An aspartate, its charge set between a leucine and an isoleucine, stands out on one strand of our target, a DUF4279 domain-containing protein from Pseudomonadota.

The target sequence: MGIAEHSVVSFRIFGDGLVPSEVTSILGCEPTHSCAKGDIRVGPKTGNKYVEKTGLWSLAAEDRRPEDIPAQILEILGKFPEDPAVWAILRSRYTMDFFCGVFMGSSNDGLEFSPEVLGALSSRGISLSLDIYDPSED

The starting minibinder, 70 residues long: VEIKIFRFKARLLARIITDEYIVVLFRLDPVDDDDSRHYHSKTLYLLLVFNKKTGKLTIFIAKSPSGLFQ

In silico complex, binder last:
Amino acid sequence: MGIAEHSVVSFRIFGDGLVPSEVTSILGCEPTHSCAKGDIRVGPKTGNKYVEKTGLWSLAAEDRRPEDIPAQILEILGKFPEDPAVWAILRSRYTMDFFCGVFMGSSNDGLEFSPEVLGALSSRGISLSLDIYDPSED
Amino acid sequence: VEIKIFRFKARLLARIITDEYIVVLFRLDPVDDDDSRHYHSKTLYLLLVFNKKTGKLTIFIAKSPSGLFQ
């Protein structure tokens, strides 16, 4: 059982009423990317216009080669308040996940999550989203 | 913790619950909505092993079912 070739992790907060500056103030950290519902995004290569369907606040960890999703999760969470009252407010208003891109390095790869990491996610109301890529099939 | 898998339709193949473990096997088929162009993903197999005593979760990802038993 191998280890994935690399991983990309972003923390994401979604909400129709999300105001990015409010989330930044609550978390005490600037996002990598944010938008409000209804914002217009222009595709840099195509010029196509897209209307954002919901508000988004996201923060990317540094990529890991080889995969180390747990470390990326802890890196991001370490930038935020630990106060449970903060997280109670956030989960009452928004949907939150860690979006994890997994790039397989072999025909068999494994991911491992400690009880510490799983507990940190569950206590904050954050789900885990996996997007698995097999580069040999690209 | 809720776990979501993007770009695949998950089909449960097996579930085993013991005093020490919860073990779940999924077949992941690529989602092929009418946009079949440039679709390169193939079927994957996911074996989730949750250790009830330690709270550790291990996820094994394989391109074939035989790879999960090595």

The binder's first strand pairs with the target around Leu128 and Leu130, beside that aspartate, Asp131, while its fifth strand runs along target residues Asp109 to Phe113. Every structure and outcome here is computed, and none has been tested at the bench. Each mutant carries one swap in the binder and is compared with the parent sequence, the best design so far.

## Mutant 1: Lys56

Lys56, on the fifth strand, forms a salt bridge with the target's Glu112. What happens with methionine in place of Lys56?

Prediction: The swap is harmless in the model, and the parent sequence stays. Methionine rests against target Glu112 and Ser114, and binder Ile59 picks up target Phe113. The added packing may offset the lost charge pair.

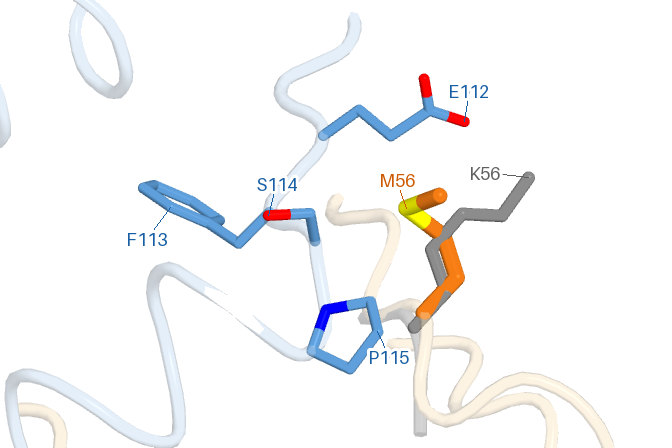
Methionine (orange) in place of Lys56 (gray), with target Glu112, Phe113, Ser114 and Pro115 in blue. Dashes in these pictures mark polar contacts in a single prediction; the description keeps to bonds found in a majority of the models.

## Mutant 2: Phe8

Phe8, on the second strand, only grazes the target's Ile132. Does tyrosine in place of Phe8 make a difference?

Prediction: The modelled interaction is about as strong as before, so Phe8 remains. Tyrosine is just as peripheral, and its hydroxyl finds no target partner. Elsewhere, binder Ile59 gains contact with target Phe113, while binder Arg7 loses target Tyr133.

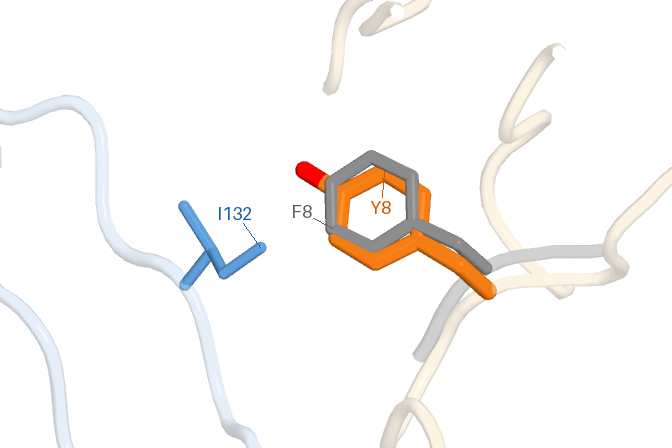
Tyrosine in place of Phe8, near target Ile132.

## Mutant 3: Ile3

In the first strand, Ile3 leans on the target's Leu128. What about the longer, more flexible methionine in place of Ile3?

Prediction: Computed affinity holds steady, and the swap is set aside. Methionine reaches target Leu130 as well as Leu128, but that may merely compensate for losing a branched residue well suited to strands.

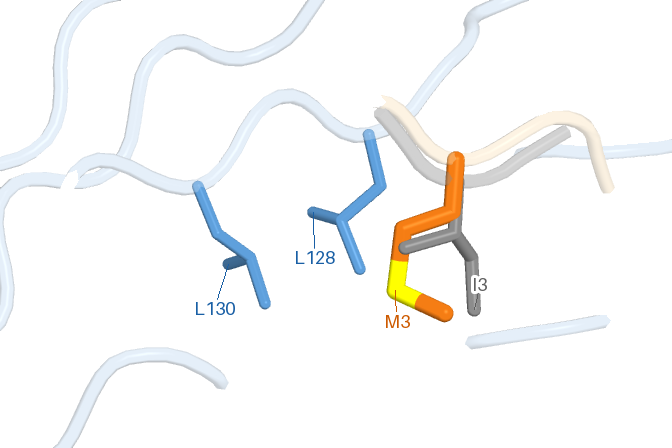
Methionine in place of Ile3, with target Leu128 and Leu130.

## Mutant 4: Lys63

Lys63, in the loop after the fifth strand, touches the target's Met104, Ser107 and Asp134. It makes a salt bridge to Asp134, a hydrogen bond to target Ser136 and a backbone hydrogen bond with Ser107. How does threonine in place of Lys63 fare?

Prediction: The modelled interaction gets stronger, and this mutant becomes the parent sequence. Threonine keeps only the backbone bond and packing with target Ser107. The contacts do not explain the gain, though a short side chain may cost less to hold still than a long lysine.

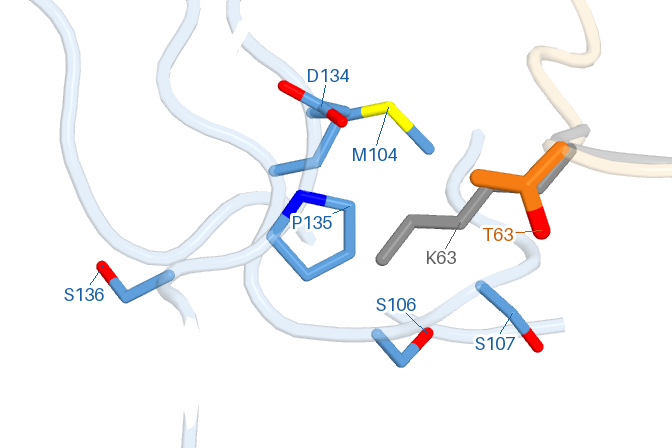
Threonine in place of Lys63, with target residues including Met104, Ser107, Asp134 and Ser136.

## Mutant 5: Arg7

Arg7, just past the first strand, forms a salt bridge with the target's Asp131, lies against its Tyr133 and hydrogen bonds to the backbone of its Ile132. What follows from glutamate in place of Arg7?

Prediction: Computed affinity decreases, so Arg7 stays. Glutamate has no lasting contact with the target, although binder His40 now hydrogen bonds to target Asp131. A negative charge probably sits poorly beside that aspartate, and glutamate cannot donate arginine's hydrogen bond.

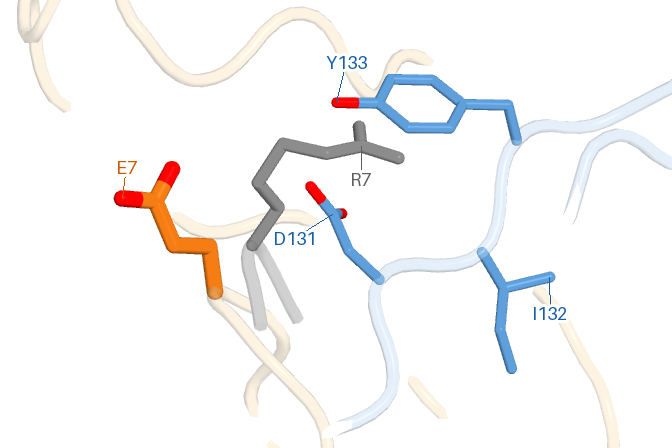
Glutamate in place of Arg7, with target Asp131, Ile132 and Tyr133.

## Mutant 6: Phe6

Phe6, in the same loop, contacts the target's Phe99, Ser129 and Asp131, and its backbone bonds to that of target Leu130. What does tyrosine in place of Phe6 do?

Prediction: The swap is expected to be harmless, but is not carried forward. Tyrosine keeps those contacts and adds a hydrogen bond to target Arg12, perhaps worth little more than the bonds to water it replaces.

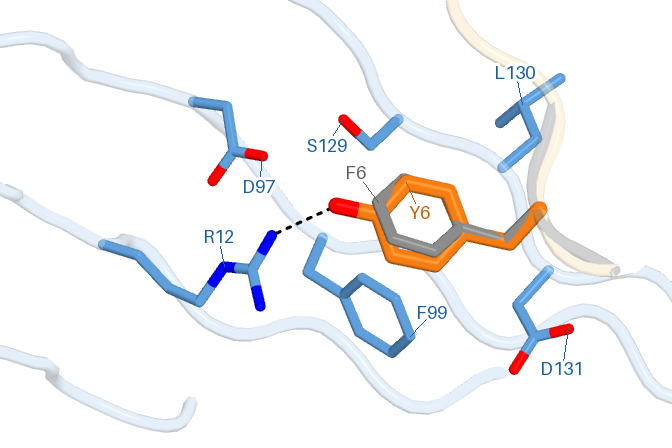
Tyrosine in place of Phe6, with target residues including Arg12, Phe99, Ser129 and Asp131.

## Mutant 7: Leu57

Leu57, on the fifth strand, meets the target's Phe113 through side-chain packing and backbone hydrogen bonding. What should we expect from threonine in place of Leu57?

Prediction: The modelled interaction gets weaker, and leucine is retained. The backbone bond survives, but the packing against Phe113 goes, and binder Phe6 loses touch with target Ser129. Threonine seems too short and polar for this hydrophobic patch.

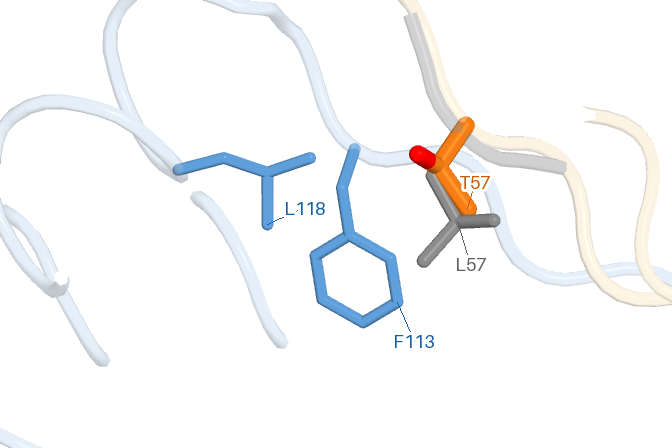
Threonine in place of Leu57, with target Phe113 and Leu118.

## Mutant 8: Ser41

Ser41 sits in a loop, just brushing the target's Asp134. How does the design respond to phenylalanine in place of Ser41?

Prediction: This swap is harmful in the model and is dropped. The ring finds no stable hold on the target. Contacts offer no clear cause, but a bulky, oily residue may disturb a loop that suits serine.

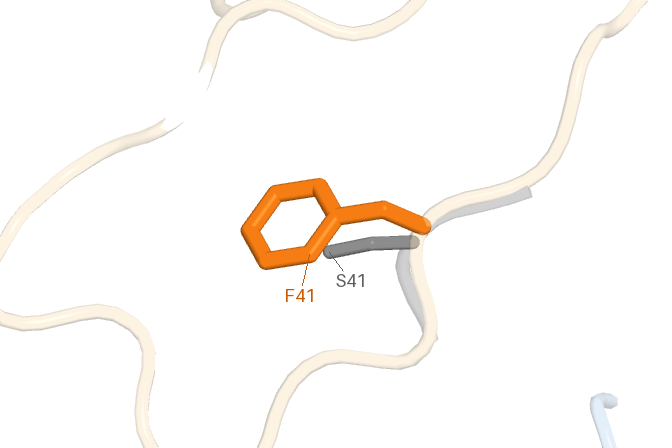
Phenylalanine in place of Ser41, with no target residue near enough to draw.

## Mutant 9: Phe6

Phe6 still lies against the target's Phe99, Ser129 and Asp131, with its backbone bonded to target Leu130. What happens with the smaller valine in place of Phe6?

Prediction: Computed affinity increases, and Val6 joins Thr63 in the parent sequence. Valine keeps the backbone bond and the contacts with Phe99 and Asp131, and trades packing against Ser129 for Leu130. Its branched shape may favor the extended backbone needed for pairing, more than either aromatic residue does.

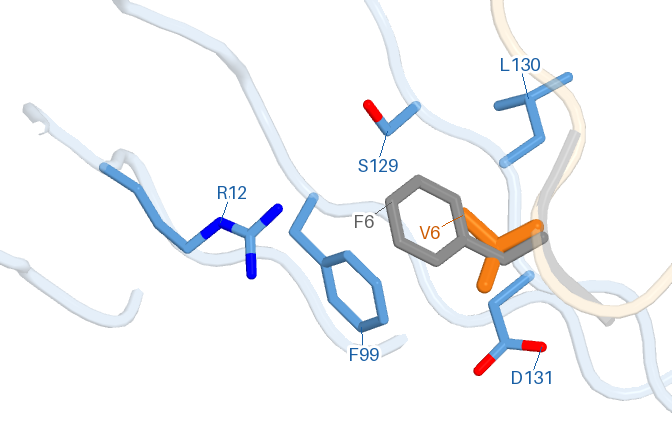
Valine in place of Phe6, with target residues including Phe99, Ser129, Leu130 and Asp131.

## Mutant 10: Ala62

Ala62, on the fifth strand, makes only glancing contact with the target's Met104, Ser107 and Asn108. What comes of glutamine in place of Ala62?

Prediction: The modelled interaction weakens, so alanine stays. Glutamine does settle against Asn108, so the contacts alone do not account for the loss. Confining a long polar side chain here may cost more than it returns.

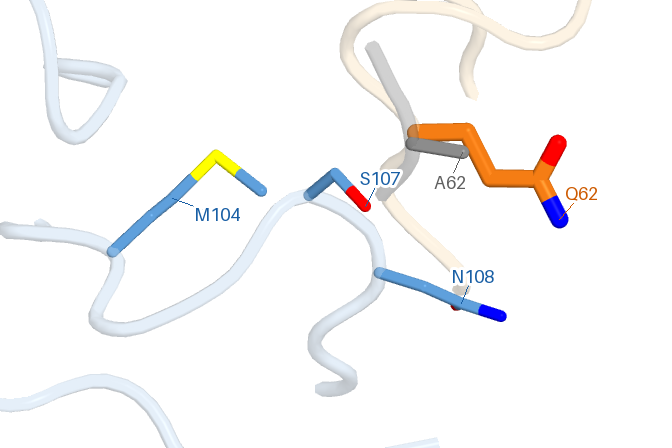
Glutamine in place of Ala62, with target Met104, Ser107 and Asn108.

## Mutant 11: Ile61

Next door on that strand, Ile61 nestles among the target's Met104, Leu111 and Ile132 and shares a backbone hydrogen bond with its Asp109. What is the effect of proline in place of Ile61?

Prediction: Computed affinity decreases sharply, and the swap is rejected. Proline still touches Met104 and Ile132, but loses Leu111 and the bond to Asp109. Packing shifts along the strand, and binder Thr63 loses its backbone bond to target Ser107. Proline has no amide hydrogen to donate and restricts the backbone, which probably upsets the strand pairing.

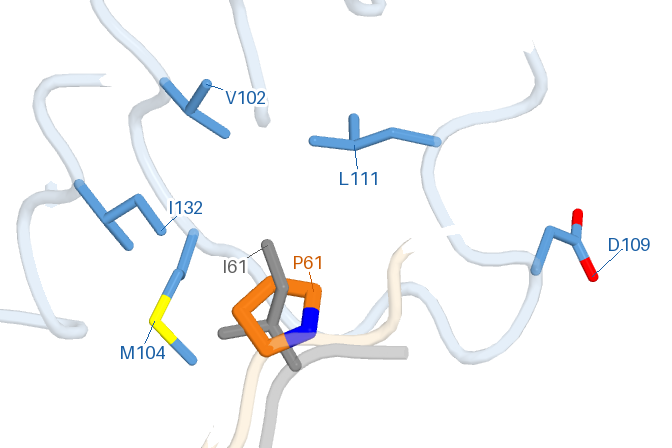
Proline in place of Ile61, with target Val102, Met104, Asp109, Leu111 and Ile132.

## Mutant 12: Val1

At the binder's tip, Val1 rests on Leu118, Leu121 and Ser122 of a target helix. How about methionine in place of Val1?

Prediction: The swap is helpful in the model and enters the parent sequence. Methionine touches Leu121 and Ser122 but no longer Leu118. Its flexible chain might fit the helix surface more comfortably, though the contacts leave the gain unexplained.

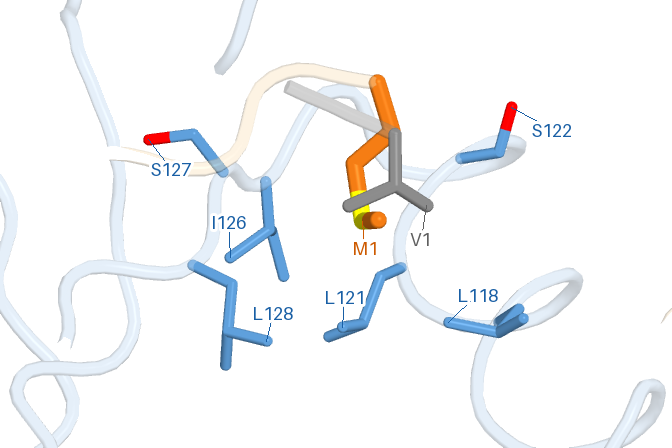
Methionine in place of Val1, with target residues including Leu118, Leu121 and Ser122.

## Mutant 13: Lys4

Lys4, in the first strand, uses its backbone to hydrogen bond with the target's Leu128 and Leu130. What do we get with glycine in place of Lys4?

Prediction: The modelled interaction gets much weaker, and Lys4 is kept. Glycine holds no steady contact, binder Glu2 loses its backbone bond to target Leu128, and binder Met1 leaves the target helix. Glycine's flexibility probably loosens the strand, so a side chain can matter even where the backbone makes the bonds.

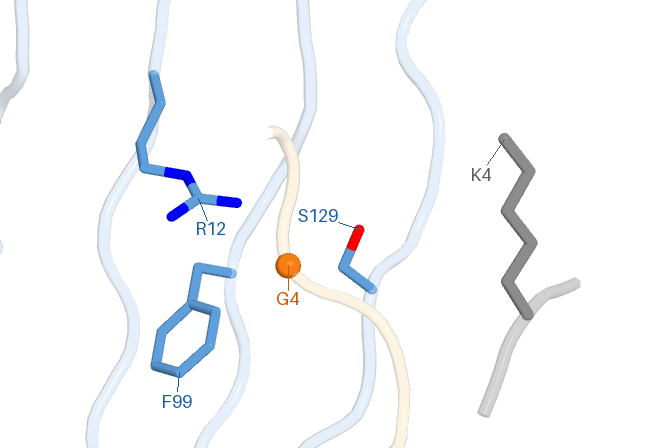
Glycine in place of Lys4, with the old binder laid onto the new pose, beside target Arg12, Phe99 and Ser129.

## Mutant 14: Phe26

Phe26, on the third strand, has no regular contact with the target. Does tyrosine in place of Phe26 matter?

Prediction: Expected affinity is essentially unchanged, and the parent sequence stands. Tyrosine does not engage the target either, and the fold apparently tolerates its hydroxyl.

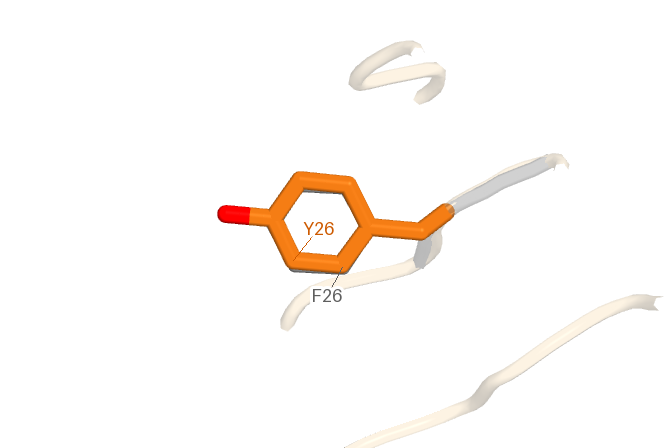
Tyrosine in place of Phe26, with no target residue within drawing range.

## Mutant 15: Lys56

Lys56 still pairs with the target's Glu112, but the parent sequence now carries Met1, Val6 and Thr63. How does methionine in place of Lys56 behave in this setting?

Prediction: Once again the swap is computed to be harmless, and lysine stays. Methionine lies against target Glu112 and Ser114 as before, suggesting that the salt bridge is replaceable in either background.

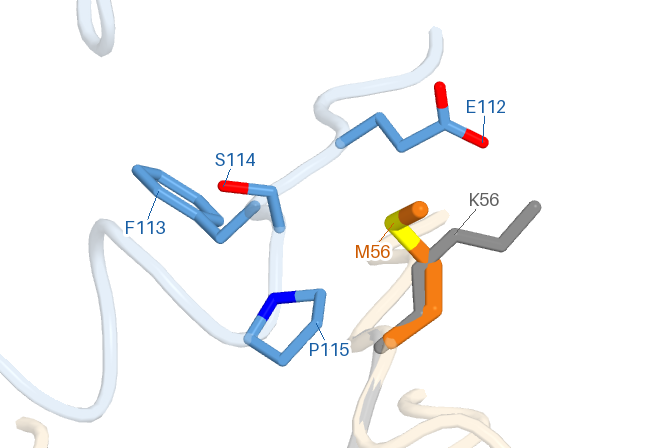
Methionine in place of Lys56, beside target Glu112, Phe113, Ser114 and Pro115.

## Mutant 16: Leu12

Leu12, on the second strand, has no consistent partner on the target. What does phenylalanine in place of Leu12 bring?

Prediction: The modelled interaction stays about the same, and the swap is not adopted. The ring gains no target contact, and the binder seems to accept either hydrophobic residue.

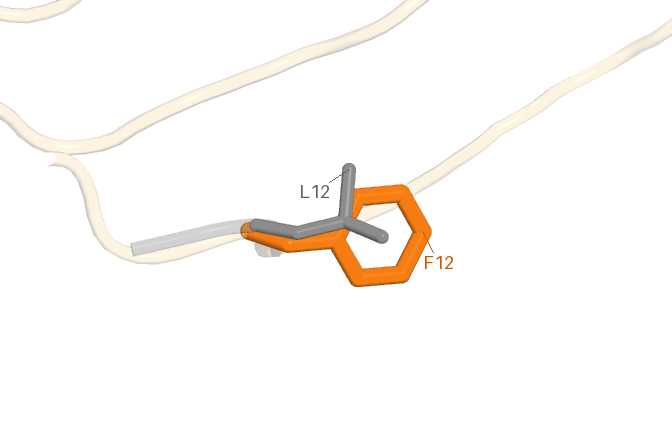
Phenylalanine in place of Leu12, with no target residue close enough to show.

## The resulting design

The best design has methionine in place of Val1, valine in place of Phe6 and threonine in place of Lys63. Its predicted interaction is far stronger than the starting design's, and its interface is modelled with confidence.

Its sequence: MEIKIVRFKARLLARIITDEYIVVLFRLDPVDDDDSRHYHSKTLYLLLVFNKKTGKLTIFIATSPSGLFQ

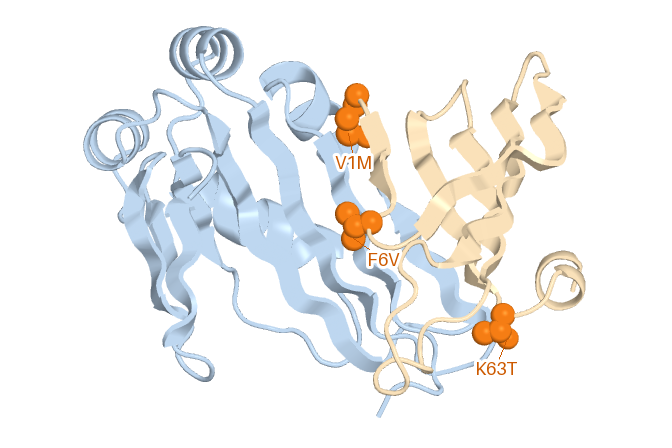
The whole final complex, with the target pale blue, the binder pale orange and the side chains that differ from the start as orange spheres.

## What does this target want?

The predictions favor a binder that pairs backbone to backbone with two target strands: binder positions 2, 4 and 6 with target Leu128 and Leu130, and positions 57, 59 and 61 with target Phe113, Leu111 and Asp109. Hydrophobic side chains accompany that pairing, notably binder Leu57 against target Phe113 and Leu118, and binder Ile61 against target Met104, Leu111 and Ile132.

They also favor arginine at binder position 7, facing target Asp131, along with methionine at 1, compact valine over an aromatic ring at 6, and threonine over lysine at 63. Position 56 accepts lysine or methionine, so not every salt bridge needs preserving.

Above all, the predictions argue against glycine at 4 and proline at 61, within the pairing strands. They also disfavor glutamate at 7, a small polar residue at 57, and the bulkier phenylalanine at 41 and glutamine at 62.